Nanobody design against a Halomonas prophage CP4-57 regulatory protein

The target is a prophage CP4-57 regulatory protein from Halomonas, or possibly one domain of it.

Target sequence: MSIDDNEFDEDVVFLTTRDVIAKTGLASTTLQRRRENDPTFPKPVVLSRVGNQNRCIRWVKSEIEEWMRAQMKRREDAFGNVVEGGE

Starting nanobody (VHH): QVQLVESGGGLVQAGGSLRLSCAASGFTDDSRITAWYRQAPGKEREWVAAIRIRFGSTKYADSVKGRFTISRDNAKNTVYLQMNSLKPEDTAVYYCYVHADRDYWGQGTQVTVSA

Structure prediction before any mutation:
């Protein structure tokens, strides 16, 4: 298989919710809160249509990693910086 | 220096549409999240929509799903909020917010939806 037109040779990697918990260290309840209420936390991919009432969801590894790196950057500058006017 | 410039606010009748713009400058990479927040008089500021600049993936608050669309033009370093089917309860000051090494906020643009 070759995708040599305008595409990258990048791996797209899906993570299960268990993988995300292990990778981020977030508790399951915290991950659910961030999923729903945190605009900065990645949105899962729904792979549903796998039978019964449940949806199969996955997370894009690169988005999770980007979010984690953003937390690392904020560690260095953090300590309550909440608002800074645009100028 | 980082600057966020919002535009596109105004007065519109219910059912109408507006498009907000947030032009960003001074950021050195695309590893950031841009969101729109809004604050109505007497209420807490609430998030509305967000987009990851590098990947283009979007999130929406339940109150605006299906009516609002956030998008980006990375060549112009600009994020847009297309607001359709506007309701009086959408009246608020809308703020551009960037989540990066710290929080960055624009000055806000007023959106008023008349009945």
């Amino acid at each position: 298989m070759s995708i040599d037109d305008n595409e990258f040779d990048e791996d797209v990697v899906f993570l299960t919710t268990r993988d995300v918990i292990a990778k981020t260290g977030l508790a399951s309840t915290t991950l659910q809160r961030r999923r729903e209420n945190d605009p900065t936390f990645p949105k899962p991919v729904v792979l549903s249509r796998v039978g019964n009432q449940n949806r199969c969801i996955r997370w894009v590894k690169s988005e999770i990693e980007e979010w984690m790196r953003a937390q690392m950057k904020r560690r260095e500058d953090a300590f309550g910086n909440v608002v800074e006017g645009g100028e | 220096q980082v600057q966020l410039v919002e535009s596109g606010g105004g007065l519109v009748q219910a059912g109408g549409s507006l498009r907000l713009s947030c032009a960003a400058s001074g950021f050195t990479d695309d590893s950031r999240i841009t969101a729109w927040y809004r604050q109505a008089p007497g209420k807490e500021r609430e998030w509305v929509a967000a987009i990851r600049i590098r990947f283009g993936s979007t999130k929406y608050a339940d109150s605006v799903k299906g009516r609002f669309t956030i998008s980006r033009d990375n060549a112009k370093n600009t994020v847009y909020l297309q607001m359709n089917s506007l309701k009086p309860e959408d009246t608020a000051v809308y703020y551009c917010y960037v989540h990066a090494d710290r929080d960055y906020w624009g000055q806000g643009t007023q959106v008023t939806v008349s009945a």

Residues are numbered sequentially along each chain, not by an antibody scheme. The site on the target comprises a helix end (R34, R35, N37), the loop from D38 to K43, and a helical face running from S62 to D77. All structures and binding outcomes here are computed, with nothing measured. Every substitution is in the nanobody, and each round is compared with the best design so far.

Round 1. R54S/R102N is strongly disfavored by the calculation, and the variant has no reliable pose. In the starting design, R54 in CDR2 forms a salt bridge with target E66, while R102 in CDR3 pairs with target D77 and E84. Short, neutral side chains cannot supply these charge pairs, although either loss could be responsible.

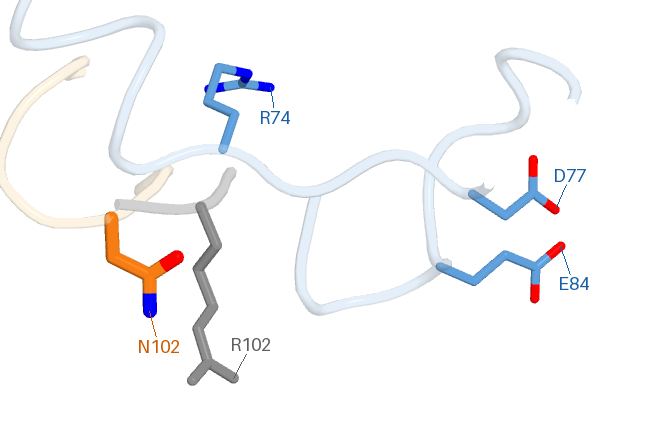
R102N beside target R74, D77 and E84, with the old side chain gray, the new one orange and target residues blue. In every panel, a dashed line is a polar contact in that particular model; a bond that most other predictions lack is treated as absent in the text.

Round 2. With F55V, predicted binding is much weaker. The CDR2 phenylalanine lies against target S62, E63 and E66, and with valine no dependable complex emerges. A small branched side chain probably cannot cover the stretch of helix that the flat ring does.

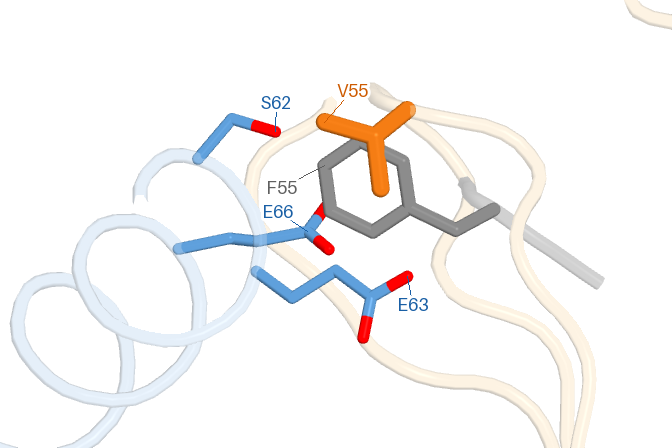
F55V with target S62, E63 and E66.

Round 3. S31A/T58S is superior by the score and is carried forward. In CDR1, S31 only grazes target E66 and K73, whereas A31 settles against E66. In CDR2, position 58 keeps its hydrogen bond to target K43, which uses the binder's backbone and needs no threonine methyl. The closer fit at 31 may explain the gain, but neither substitution is tested alone.

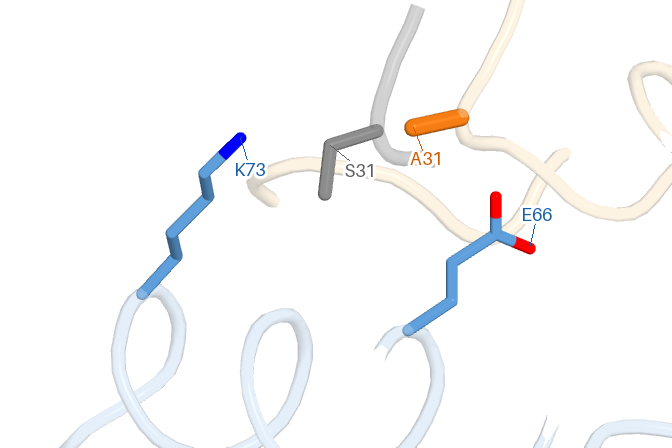
S31A near target E66 and K73.

Round 4. R32Q/S57V is expected to reduce affinity sharply, and its placement on the target is uncertain. R32 in CDR1 has only a marginal contact with target E66, while S57 in CDR2 hydrogen-bonds to target E63. Valine has no hydroxyl to offer that carboxylate, a plausible cause, though losing a positive charge nearby may also matter.

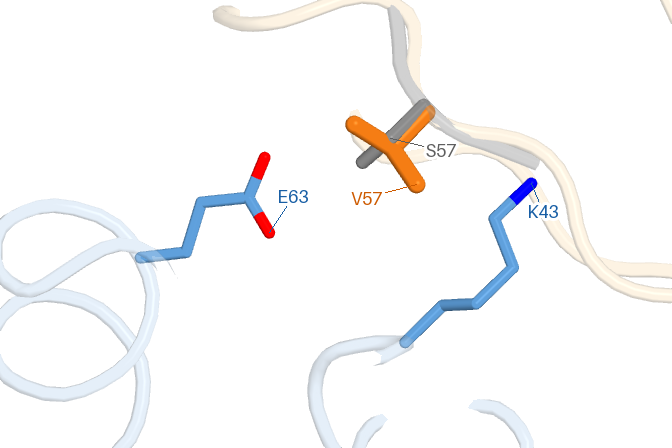
S57V with target K43 and E63, the variant laid onto the earlier pose.

Round 5. F55V/S58D is far inferior by the score and yields no trustworthy pose. The binder again loses the ring that covers target S62, E63 and E66. Aspartate at 58 might be expected to suit target K43, but it brings no rescue, and F55V alone is enough to account for the result.

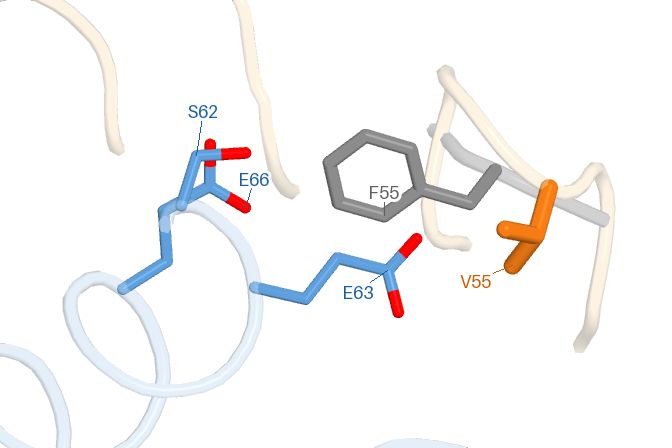
F55V alongside target S62, E63 and E66.

Round 6. I33L/Y97R is predicted to diminish binding greatly, leaving no well-defined complex. I33 in CDR1 rests on target T40, and Y97 at the base of CDR3 just brushes target T40 and R74. Leucine moves the branch point of the side chain, and arginine brings a positive charge near target R74. Either could upset the fit.

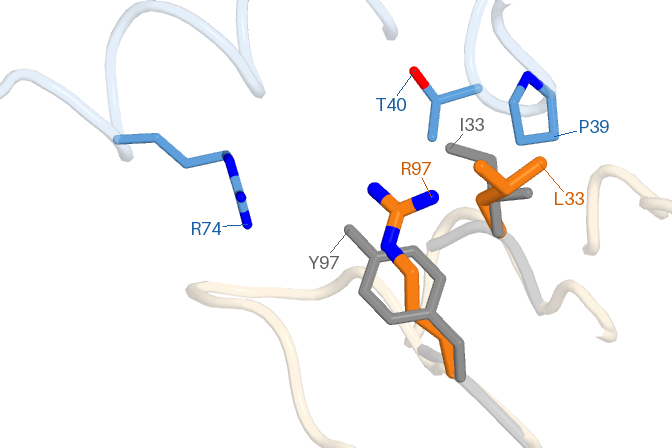
I33L and Y97R with target P39, T40 and R74, overlaid on the earlier pose.

Round 7. The calculation heavily disfavors F55K/S58L, and no credible pose results. Lysine at 55 could in principle pair with target E63 or E66, but it lacks the ring's broad surface. Together with F55V, this suggests that packing matters there, although leucine at 58, whose backbone bonds to target K43 in the parent design, may share the blame.

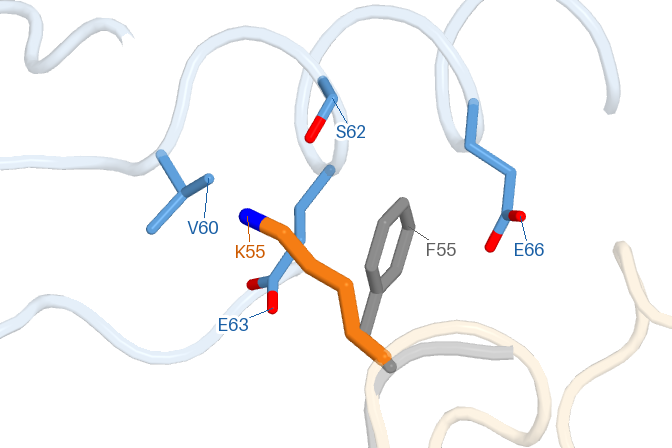
F55K with target V60, S62, E63 and E66, placed on the earlier pose.

Round 8. I33V is predicted to boost binding greatly and joins the best design so far. Valine still rests on target T40, and binder R52 gains packing against target E66. Removing one carbon while keeping the β-branch may let the nanobody seat more closely against the target loop.

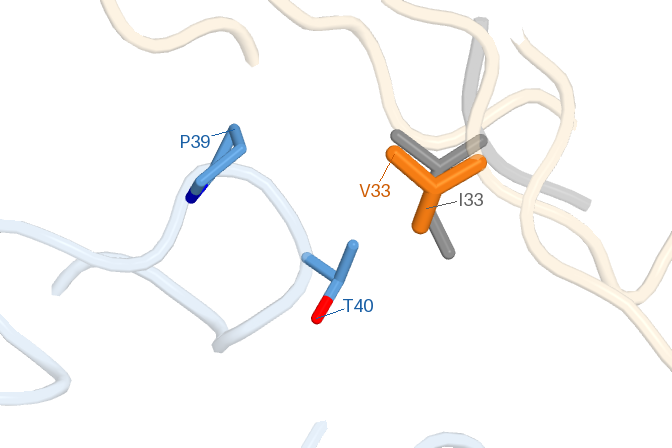
I33V next to target P39 and T40.

Round 9. For H99Y/D103Y, predicted binding is far weaker, with no reliable docking. Both CDR3 residues normally engage target R74: H99 hydrogen-bonds to it and packs against it and target T40, while D103 forms a salt bridge. Tyrosine at 103 removes that counter-charge, but this pair cannot separate its effect from the extra bulk at 99.

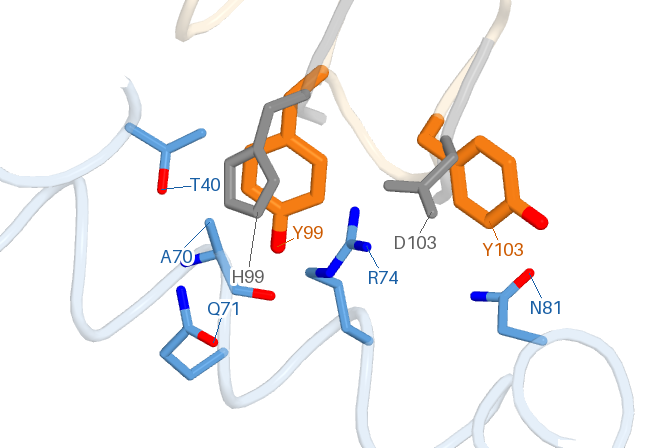
D103Y and H99Y with target T40, A70, Q71, R74 and N81, overlaid on the earlier pose.

Round 10. V33I/H99F is inferior by the score. Isoleucine still contacts target T40, but binder R52 loses its packing on target E66, reversing the gain of round 8. F99 lies against target T40, A70 and R74 without the histidine's hydrogen bond. The reversion at 33 could explain the decline, so phenylalanine itself may not be harmful.

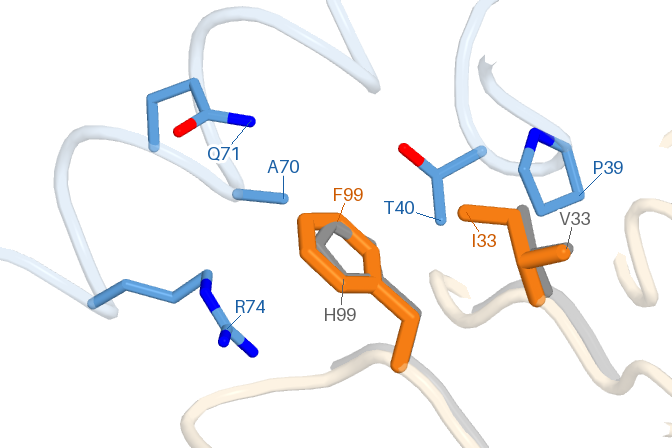
H99F and V33I among target P39, T40, A70, Q71 and R74.

Round 11. Y97R/D103Y is expected to reduce affinity severely, and the pose is again unresolved. The pair adds a positive charge near target R74 and removes the binder aspartate that pairs with it, so repulsion is a reasonable inference. Both substitutions have already appeared in disfavored pairs, but neither is isolated.

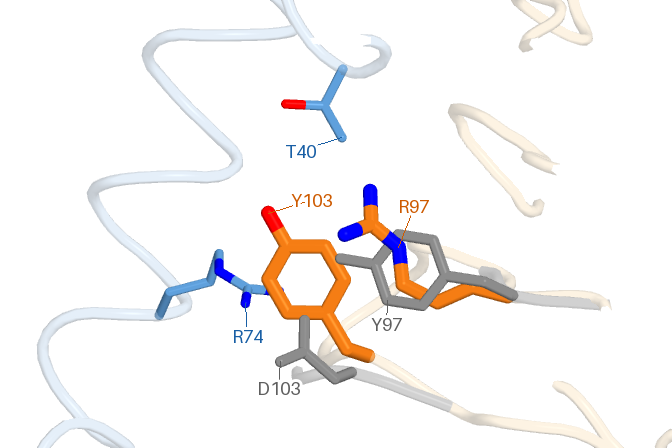
D103Y and Y97R with target T40 and R74, placed on the earlier pose.

Round 12. D101S is strongly disfavored by the calculation, which finds no dependable pose. This CDR3 aspartate sits near the like charge of target D77 in the starting design, but in the best design so far it lies against target K73. That modest contact does not fully explain so large a loss. The aspartate may also attract the lysine or help shape CDR3.

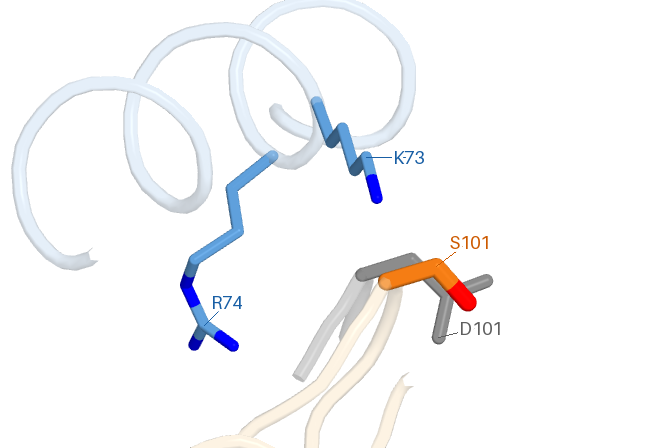
D101S with target K73 and R74, the variant laid onto the earlier pose.

Round 13. A35V/H99Y is expected to enhance affinity, and both substitutions are kept. At the end of CDR1, valine reaches target P39, where alanine has no steady contact. Y99 keeps the packing on target T40 and R74 and hydrogen-bonds to target Q71 instead of R74. Binder W47 and K59 lose hydrogen bonds to the target backbone at N37 and R35, respectively, and the new contacts apparently outweigh these. The credit cannot be divided, but tolerance of Y99 here points to D103Y as the likelier problem in round 9.

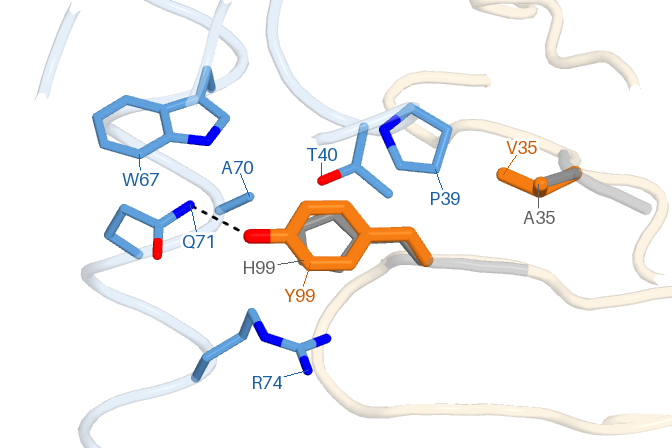
H99Y and A35V among target P39, T40, W67, A70, Q71 and R74.

Round 14. R52Y/Y99Q is far inferior by the score, and the pose shifts. In CDR2, Y52 keeps the hydrogen bond to the target T40 backbone and lies along T40, F41 and P42, but gives up arginine's contacts with E63 and E66, including the salt bridge. Q99 touches target T40 and A70 but lets go of Q71 and R74. Binder D29, A31 and F55 also lose contacts with the helix, while R32 gains one with target E66 and W47 regains its bond to target N37. The pair seems to loosen the hold on the helix.

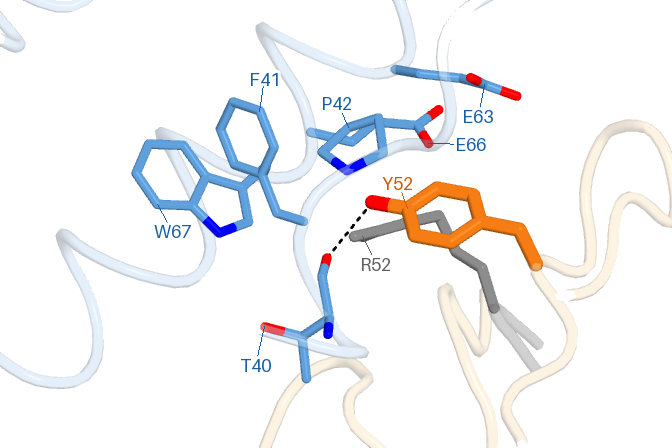
R52Y with target T40, F41, P42, E63, E66 and W67.

Round 15. S57F/D101P is predicted to diminish binding drastically, with no convincing complex. Phenylalanine replaces the hydroxyl that bonds to target E63 with a bulky ring. Proline removes the aspartate beside target K73 and constrains the CDR3 backbone. Both positions have been altered in earlier disfavored variants, and either change might suffice.

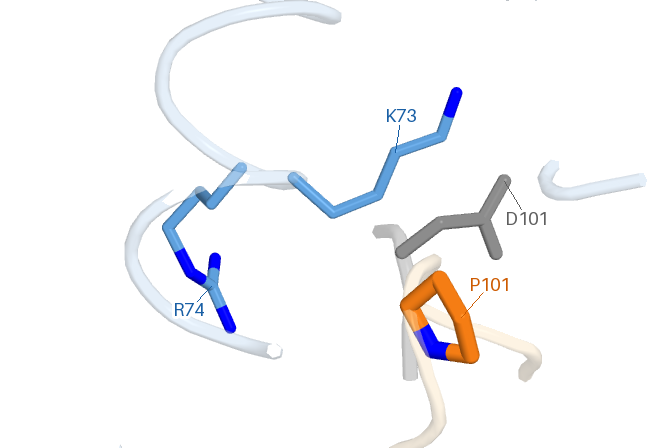
D101P near target K73 and R74.

Round 16. With R52H alone, predicted binding is much weaker. Arginine bonds to the target T40 backbone, packs on P42, E63 and E66, and forms a salt bridge with E66. Histidine manages only a hydrogen bond to E66, and binder S57 loses its bond to target E63. As with tyrosine, the ring appears to lack the reach and charge to tie the target's loop and helix together.

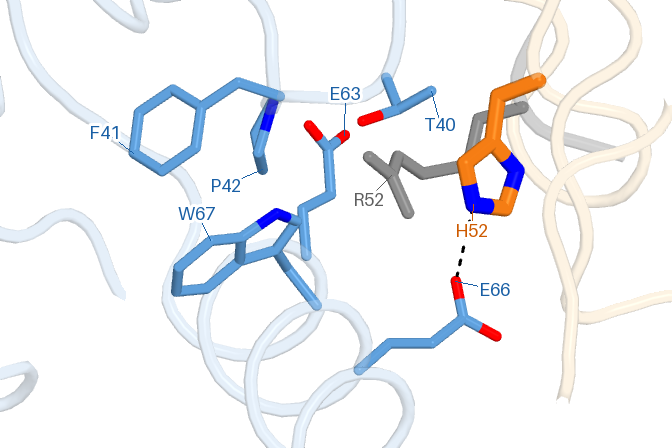
R52H with target T40, F41, P42, E63, E66 and W67.

Round 17. S57T leaves predicted binding essentially unchanged, and serine stays. Threonine preserves the hydrogen bond to target E63 and adds packing on target K43, without evident benefit. Since threonine is shaped much like valine, its tolerance suggests that the hydroxyl is what matters at 57, though the valine and phenylalanine variants each carry a second substitution.

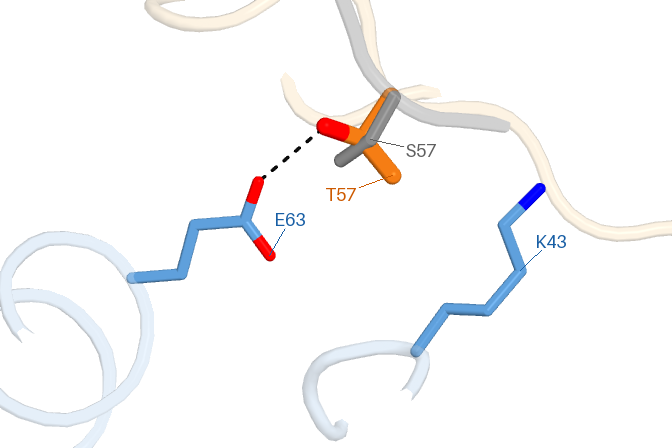
S57T with target K43 and E63.

The best design overall comes from round 13 and carries S31A/I33V/A35V/T58S/H99Y. Its modelled interface is well defined, and its predicted binding is far stronger than that of the starting nanobody.

Final sequence: QVQLVESGGGLVQAGGSLRLSCAASGFTDDARVTVWYRQAPGKEREWVAAIRIRFGSSKYADSVKGRFTISRDNAKNTVYLQMNSLKPEDTAVYYCYVYADRDYWGQGTQVTVSA

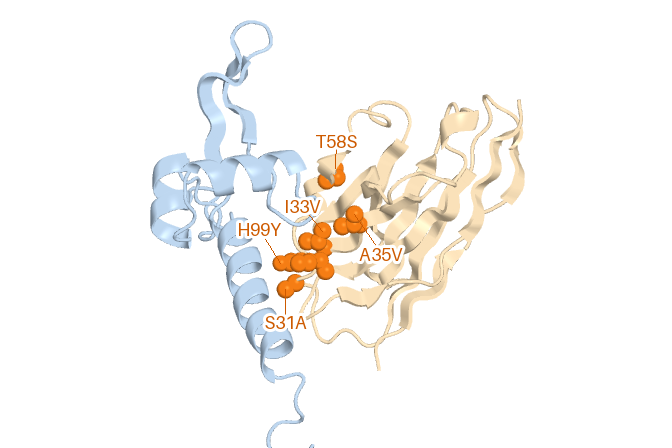
The final complex, with the target pale blue, the binder pale orange and side chains that differ from the start as orange spheres.

The predictions favor a binder that holds the target's loop and helix together. On the loop, they favor compact nonpolar side chains: binder V33 on target T40, and V35 with W47 and A50 around target P39, while binder K59 bonds to the loop backbone. At target E63 and E66, they favor a long cation at binder 52, an aromatic ring at 55 and a small hydroxyl side chain at 57, supported by R54 and A31. Around target Q71, K73 and R74, they favor tyrosine at binder 99 and aspartates at 29, 101 and 103.

The clearest changes to avoid, each tested alone, are histidine at 52, valine at 55, serine at 101 and the larger isoleucine at 33. On the weaker evidence of paired substitutions, the predictions also disfavor losing the hydroxyl at 57, removing the arginines at 54 and 102 together, and adding positive charge or removing negative charge next to target R74.